Side chain edits in a minibinder against a bacterial archease domain-containing protein

Target, a bacterial archease domain-containing protein or one domain of it: MNHQRWEHFPHEADMGIRGIGNTRDQAFEQAALAMTAVITDPVQVAAAEMVEITRAAPDDELLLVDWLNALVYEMATRKLLFSRFEVHVKDHVLNAHAFGEPMNPAKHHMAVEVKGATYTALRVAQESNGEWIAQCVVDV

Starting binder, 75 residues: SLEEEFEDLIIRMAQYLKIIFGKKDERKRLEKEGKEENKEEIKRLYEEGKKLFKEEVEVIARRNEVQALIERLNQ

Predicted complex (target, then binder):
């Protein structure tokens, strides 16, 4: 059974994004896909160019916000979209590879820009069924 | 086919997001004006956005289900 997936969820009139996985690493990867889907469907983005990202934070929840905001920064400065993520979290240090391609309006049906991840509805936890979630509201 | 449904869902997802965020932008613009006469329109835009967002969440859920089905058939 494939347990990893991503979702959007309503938080009043704001966009919530959620990653779900068998591990915390997978939940972080899936949260990044959920955020990407706000901008464009990840299936439309080739996983060609790689960017390395390293972040550290005092806890998993702040680390998630730092991870997502690092992606927002890289997309804006490099003019890339990402669609595949390899995340490794240990001792509240995140090391990741993000794979994507240059933004192309003729190919990518970009709906909106994401301005950043917020602390609203922020949660990183292992649920009673053993699945990990990583979620927050994003600012668009 | 599943592939046709998937493509339709991607299109619908993009359409929902464009409308939802267009309504959010207009609501925020009216809020900045601060005029009493705009209160009912602000409330209407907020409620319309909430309704459309709940629908968008359902589109995403089906999109992800269809993607998983296509992946299983290609194994």
């Amino acid at each position: 059974m494939n347990h990893q997936r991503w979702e959007h969820f309503p938080h009043e009139a704001d966009m919530g994004i959620r990653g779900i996985g068998n591990t915390r690493d997978q939940a972080f990867e899936q949260a990044a896909l959920a955020m990407t889907a706000v901008i464009t469907d990840p299936v439309q983005v080739a996983a060609a160019e790689m960017v390395e990202i390293t972040r550290a934070a005092p806890d998993d929840e702040l680390l998630l916000v730092d991870w997502l905001n690092a992606l927002v920064y890289e997309m804006a400065t490099r003019k890339l979209l990402f669609s595949r993520f390899e995340v490794h979290v240990k001792d509240h240090v995140l090391n990741a590879h993000a794979f994507g391609e240059p933004m192309n309006p003729a190919k990518h049906h970009m709906a909106v820009e994401v301005k950043g991840a917020t602390y609203t509805a922020l949660r990183v936890a292992q649920e009673s069924n053993g699945e990990w979630i990583a979620q927050c509201v994003v600012d668009v | 086919s599943l592939e046709e449904e998937f493509e339709d869902l991607i299109i619908r997802m993009a359409q929902y997001l464009k409308i939802i965020f267009g309504k959010k932008d207009e609501r925020k613009r009216l809020e900045k004006e601060g005029k009493e006469e705009n209160k009912e329109e602000i409330k209407r835009l907020y409620e319309e956005g909430k309704k459309l967002f709940k629908e968008e969440v359902e589109v995403i859920a089906r999109r992800n289900e269809v993607q998983a089905l296509i992946e299983r058939l290609n194994q």

The target site includes strand residues Trp6, His8, Phe9, Pro10, Asp14 and Met15, loop residues Glu12, Ala13, Asp41, Val112 and Val140, and helical residues Val38 and Val43. The binder meets it with helices 1 and 2. Every structure and effect on binding here comes from computation, not experiment.

Each variant is compared with the parent sequence, the best design so far, and its edits are carried forward only where stated. Edited residues belong to the binder, and the residues they touch belong to the target.

Problem: Phe6 in helix 1 rests against target Val43. Suppose someone swaps in F6Y. Is that an upgrade for predicted binding?

Solution: No, a predicted downgrade. Tyr6 leaves Val43 and hydrogen bonds to target Asp41. The added hydroxyl may cost more in lost hydration than its new bond repays.

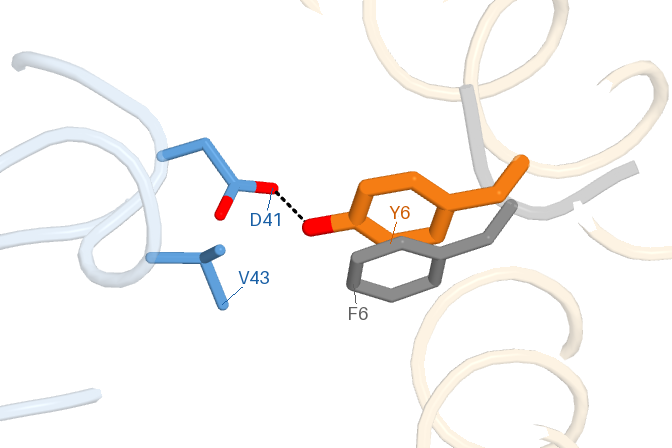
F6Y beside target Asp41 and Val43, with the old side chain gray, the new one orange and target residues blue. Here and below, any dashes link polar atoms that lie close in one sampled model; some don't hold up in repeat predictions, and the text doesn't count them.

Problem: Met13 in helix 1 touches target Asp41. In helix 2, Lys50 lies against Glu12 and Ala13, forming a salt bridge with the former, and Val57 covers His8 and Phe9. Is M13L/K50H/V57N predicted to bind less well than the parent sequence?

Solution: Yes, far less well in the model. Leu13 has no lasting contact, His50 shifts to target Pro10, and Asn57 hydrogen bonds to the His8 backbone. Binder Tyr46 also loses its bond to Glu12. Lost nonpolar packing may contribute, but the three edits cannot be separated.

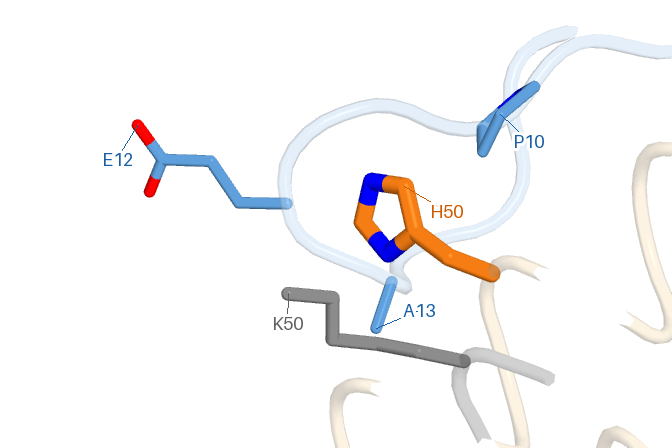
K50H with target Pro10, Glu12 and Ala13.

Problem: Asn64 in helix 2 touches target Trp6 and hydrogen bonds to its backbone. In short, what is the expected effect of N64W on binding?

Solution: Essentially none is expected. Trp64 keeps both interactions and reaches target Arg5, while binder Lys50 loses its salt bridge to Glu12. Gains and losses may cancel.

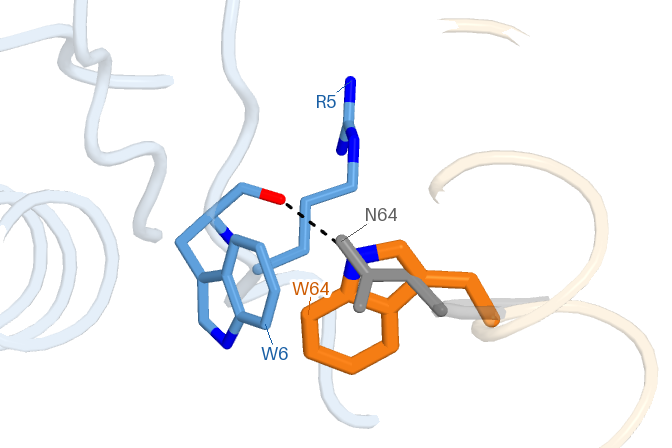
N64W with target Arg5 and Trp6.

Problem: Suppose N64D instead replaces that asparagine beside target Trp6. Is that an upgrade?

Solution: Yes, a predicted upgrade, and N64D enters the parent sequence. Asp64 has no stable contact, but binder Ile10, Ile11 and Ala14 now meet target Gln44, His109 and Ala111, respectively. Other contacts lapse, including the Lys50 salt bridge. The benefit may come from a shift in how helix 1 sits, since the local contacts do not explain it.

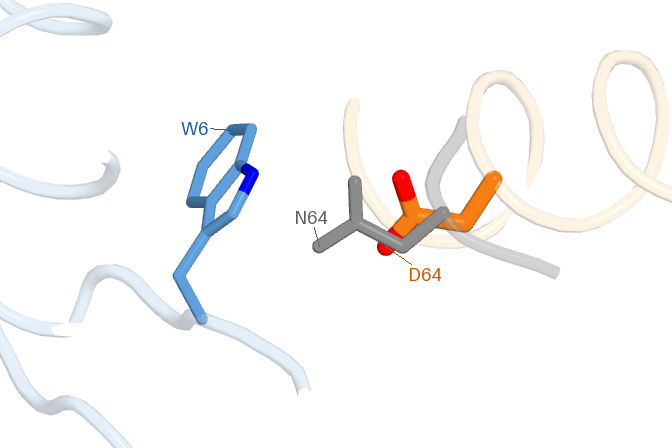
N64D with target Trp6.

Problem: Phe53 in helix 2 lies against target Phe9, Pro10, Asp14 and Met15. Does the F53V variant bind less well in the model?

Solution: No, it is predicted to bind better, and F53V is kept. Val53 touches target Pro10, Ala13 and Met15, binder Lys54 reaches Pro10, and Lys50 regains its salt bridge. A smaller nonpolar side chain plausibly lets the helix settle closer.

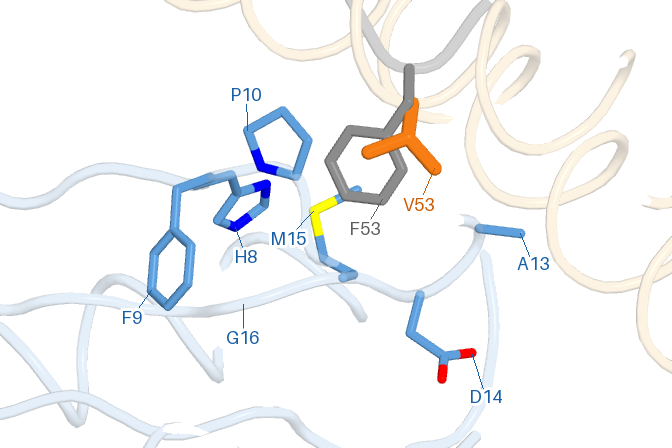
F53V with target Phe9, Pro10, Ala13, Asp14 and Met15.

Problem: Ile19 in helix 1 has no lasting target contact. In helix 2, Ile60 covers target Trp6 and His8, and Asp64 grazes Trp6. What is the expected effect of I19V/I60S/D64N?

Solution: It is expected to enhance binding, and all three edits are kept. Val19 stays off the target, Ser60 only brushes Trp6 and His8, and the restored Asn64 recovers its Trp6 contacts. Binder Arg63 now leans on Trp6, and Lys24 gains a salt bridge to target Asp139. Less bulk at position 60 may make room for its neighbors, though no edit is tested alone.

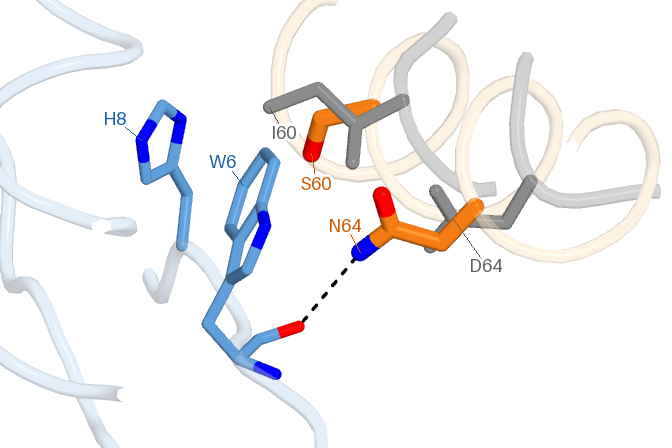
I60S and D64N with target Trp6 and His8.

Problem: Phe21 in helix 1 sits among target Met15, Val112 and Val140. Would swapping in F21M be an upgrade?

Solution: No, the prediction is more of a wash. Met21 keeps both valines but loses Met15. A flexible hydrophobic chain seems to serve this nonpolar patch about as well as a ring.

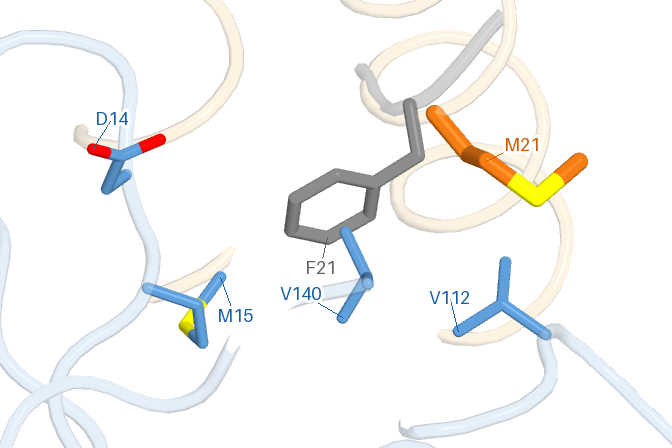
F21M with target Asp14, Met15, Val112 and Val140.

Problem: Binder Phe6 still rests on target Val43. Is F6L predicted to bind less well than the parent sequence?

Solution: No, about as well in the model. Leu6 has no persistent contact, so the Val43 contact appears dispensable. That suggests tyrosine's earlier penalty involves its hydroxyl, although the parent sequence has since changed.

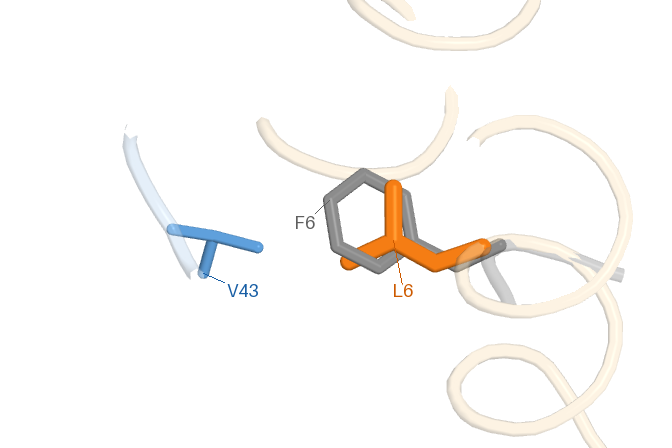
F6L with target Val43.

Problem: Ile20 in helix 1 just grazes target Ala13. Briefly, what should I20K do to binding?

Solution: It is expected to diminish binding. Lys20 hydrogen bonds to the Ala13 backbone, but binder Phe21 and Tyr46 lose their packing against Met15 and Glu12, respectively. A charge here may be costly to shield from water and may unsettle its neighbors.

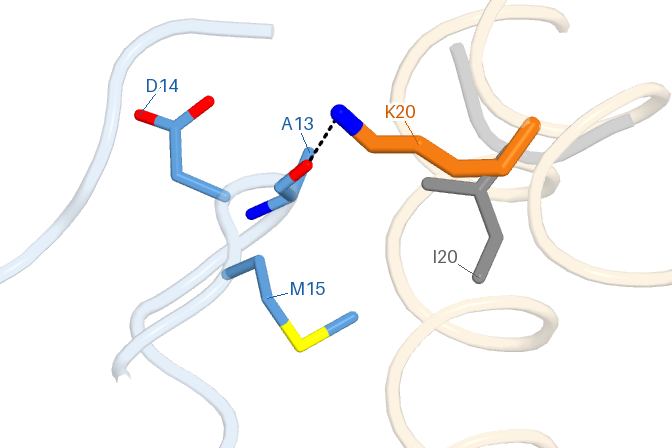
I20K with target Ala13, Asp14 and Met15.

Problem: Ala68 in helix 2 makes no stable target contact. Suppose someone introduces A68E. Is that an upgrade?

Solution: No, predicted binding is about level. Glu68 only skims target His3, probably too far toward the rim for its charge to matter.

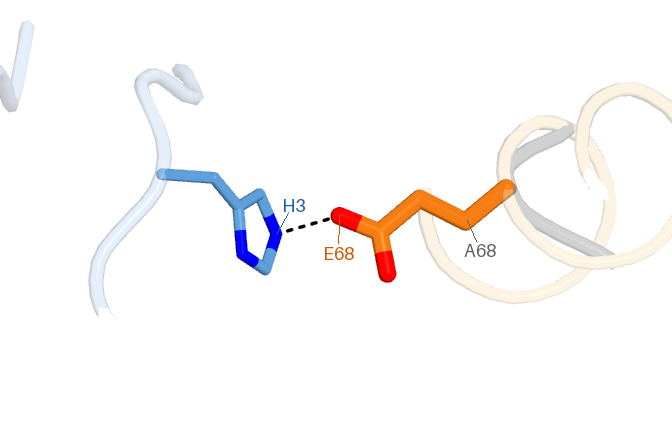
A68E with target His3.

Problem: Ile10 in helix 1 lies against target Asp41. Does I10R weaken modelled binding?

Solution: No, it is predicted to bind about as well. Arg10 keeps Asp41 and adds packing and a hydrogen bond with target Gln44. Binder Leu17 and Lys18 lose touch with Ala111, which may offset the gain.

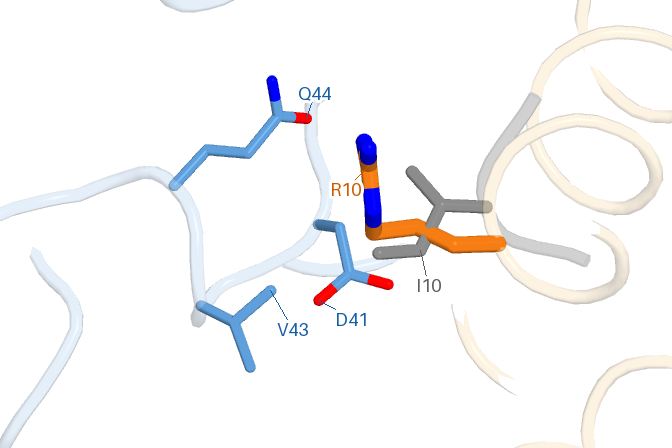
I10R with target Asp41, Val43 and Gln44.

Problem: In helix 2, Tyr46 hydrogen bonds to target Glu12 and touches it and Ala13, Lys54 meets Pro10, and Glu56 bonds to His8 while touching it and Met15. What is the expected effect of Y46N/K54F/E56T?

Solution: Little or no effect is expected. Asn46 and Phe54 only brush the target, and Thr56 retains just Met15. Binder Leu17 and Val53 gain contact with Met15, perhaps compensating for the missing hydrogen bonds.

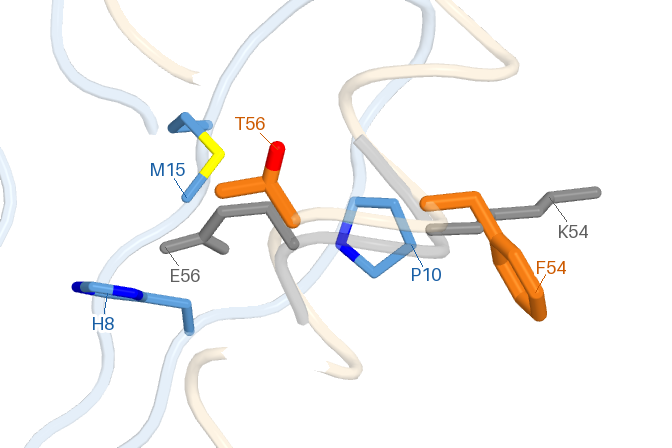
E56T and K54F with target His8, Pro10 and Met15.

Problem: Suppose Y46F alone removes the hydroxyl that links binder Tyr46 to target Glu12. Is that an upgrade?

Solution: No, a predicted wash. Phe46 still lies against Glu12 and Ala13. The hydrogen bond apparently adds little, perhaps because water can replace it.

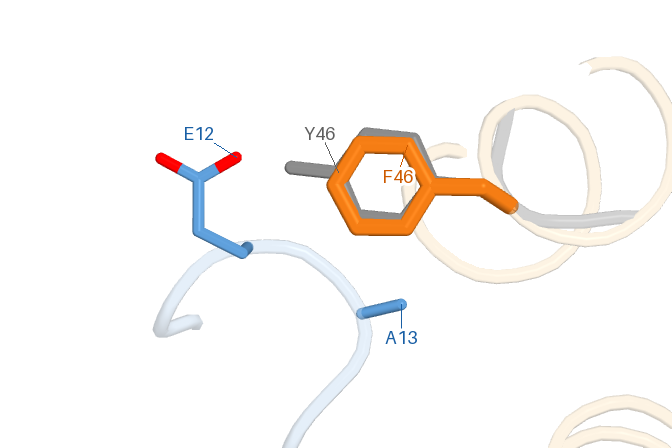
Y46F with target Glu12 and Ala13.

Problem: Binder Lys50 now touches target Glu12 and Ala13 without a salt bridge. Is K50M predicted to bind less well?

Solution: No, about as well by computation. Met50 keeps both contacts, suggesting that lysine's hydrocarbon stem matters more here than its charge.

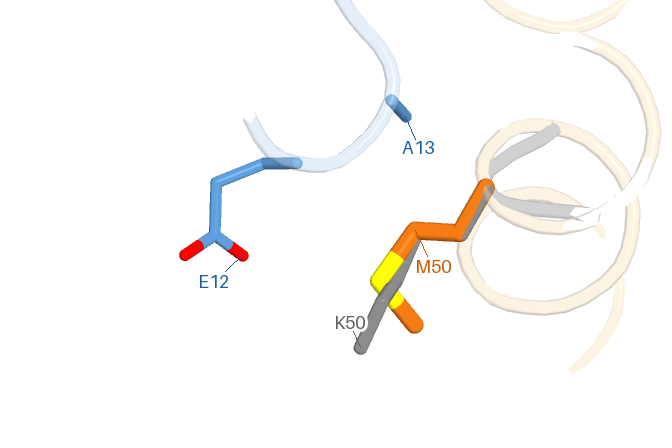
K50M with target Glu12 and Ala13.

Problem: In helix 1, Ala14 grazes target His109 and Ala111, and Lys18 rests on Ala111. Gly49 in helix 2 skims Ala13. What effect is expected from A14M/K18I/G49A?

Solution: No real change in binding is expected. Met14 reaches target Thr40 and Ala111, while Ile18 and Ala49 preserve the earlier contacts. Binder Lys28 comes near target Lys115, and repulsion might cancel the added packing.

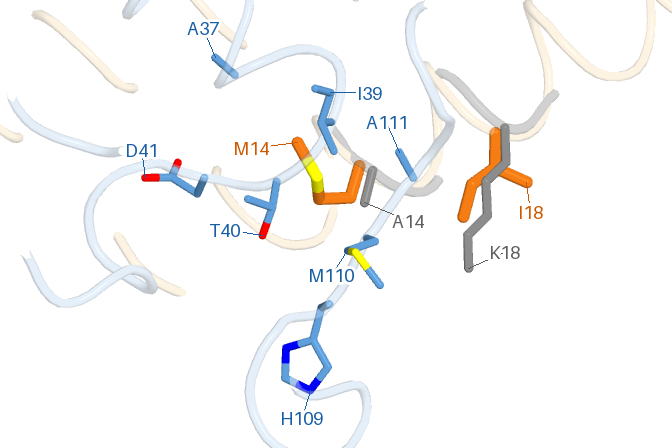
A14M and K18I with target Thr40, His109, Ala111 and their neighbors.

Problem: Arg63 in helix 2 leans on target Trp6 and forms a salt bridge with Asp41. Would R63L be an upgrade?

Solution: No, a large predicted downgrade. Leu63 still touches Trp6 but cannot pair with Asp41. The lost salt bridge is the likely cause, as it deprives an interface carboxylate of its positive partner.

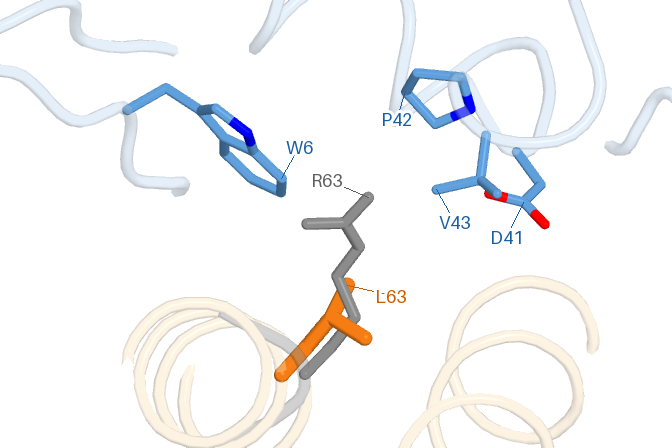
R63L with target Trp6, Asp41, Pro42 and Val43.

Problem: In helix 1, Met13 now brushes target Trp6, His8 and Ala37, and Lys24 pairs with Asp14 and Asp139. Binder Val57 covers His8, Phe9 and Pro10. Is M13Q/K24Y/V57N predicted to bind less well?

Solution: Yes, predicted binding is far worse. The variant cannot be placed reliably on the target, so its contacts are unknown. Removing a paired charge and making two nonpolar positions polar could all contribute. The earlier M13L/K50H/V57N also fares badly, but neither variant isolates V57N or position 13.

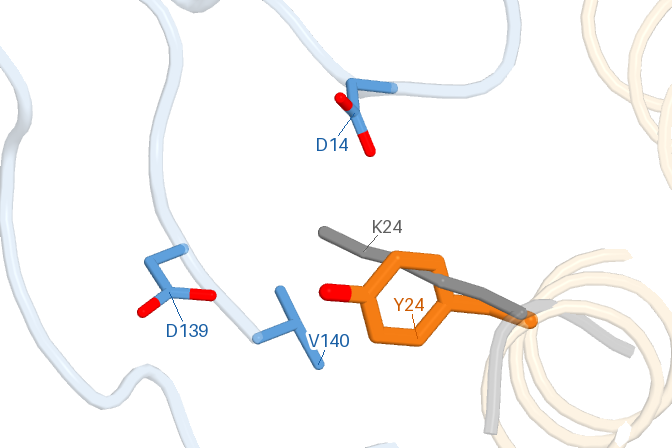
K24Y laid onto the parent sequence's pose, with target Asp14, Asp139 and Val140.

Problem: Arg29 in helix 1 has no lasting target contact. What is the expected effect of R29K?

Solution: Essentially none is expected. Lys29 also stays clear of the target and keeps the positive charge, so the interface presumably feels little difference.

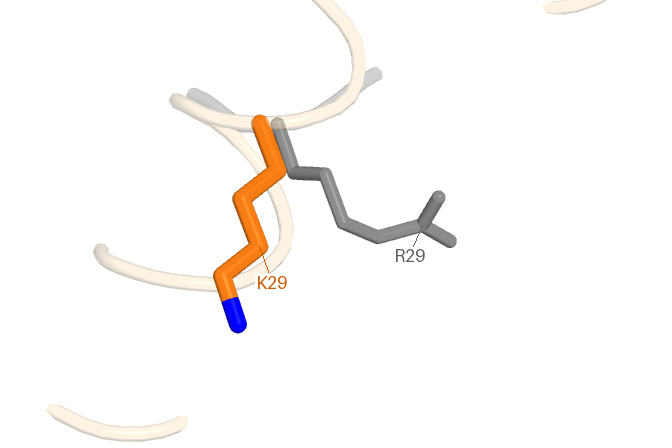
R29K, with no target residue close enough to draw.

The best design overall carries I19V/F53V/I60S, with position 64 back at asparagine, and is predicted to bind far better than the start, with a confidently modelled interface.

Final binder: SLEEEFEDLIIRMAQYLKVIFGKKDERKRLEKEGKEENKEEIKRLYEEGKKLVKEEVEVSARRNEVQALIERLNQ

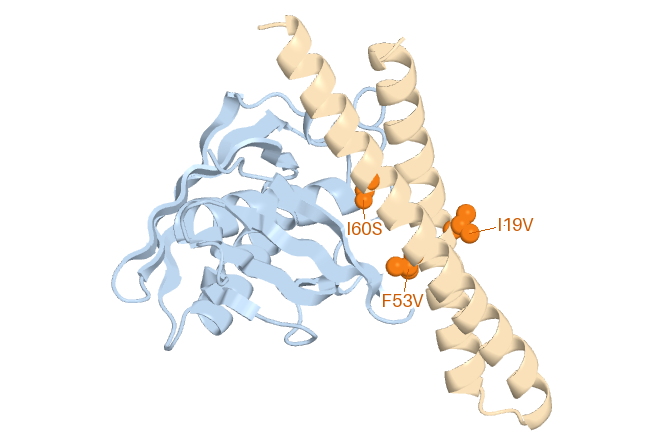
The final complex, with the target pale blue, the binder pale orange and side chains that differ from the start as orange spheres.

The predictions most clearly favor arginine at binder position 63, pairing with target Asp41 beside Trp6, and a compact valine over phenylalanine at 53, facing Pro10 and Ala13. Combined edits give less direct support for nonpolar Val57 over target His8 to Pro10, Met13, Lys24 between target Asp14 and Asp139, and a small Ser60 together with Asn64.

Binder Leu17 and Phe21 cover the target's nonpolar patch around Val38, Val112 and Val140, with methionine also accepted at 21. Positions 46 and 50 can pack against target Glu12 and Ala13 without polar tips, and extra contacts at 10, 14 or 68 bring no evident gain. The predictions favor avoiding tyrosine at 6, lysine at 20, the combinations that alter 13 while making 57 polar, and loss of the positive charge at 63.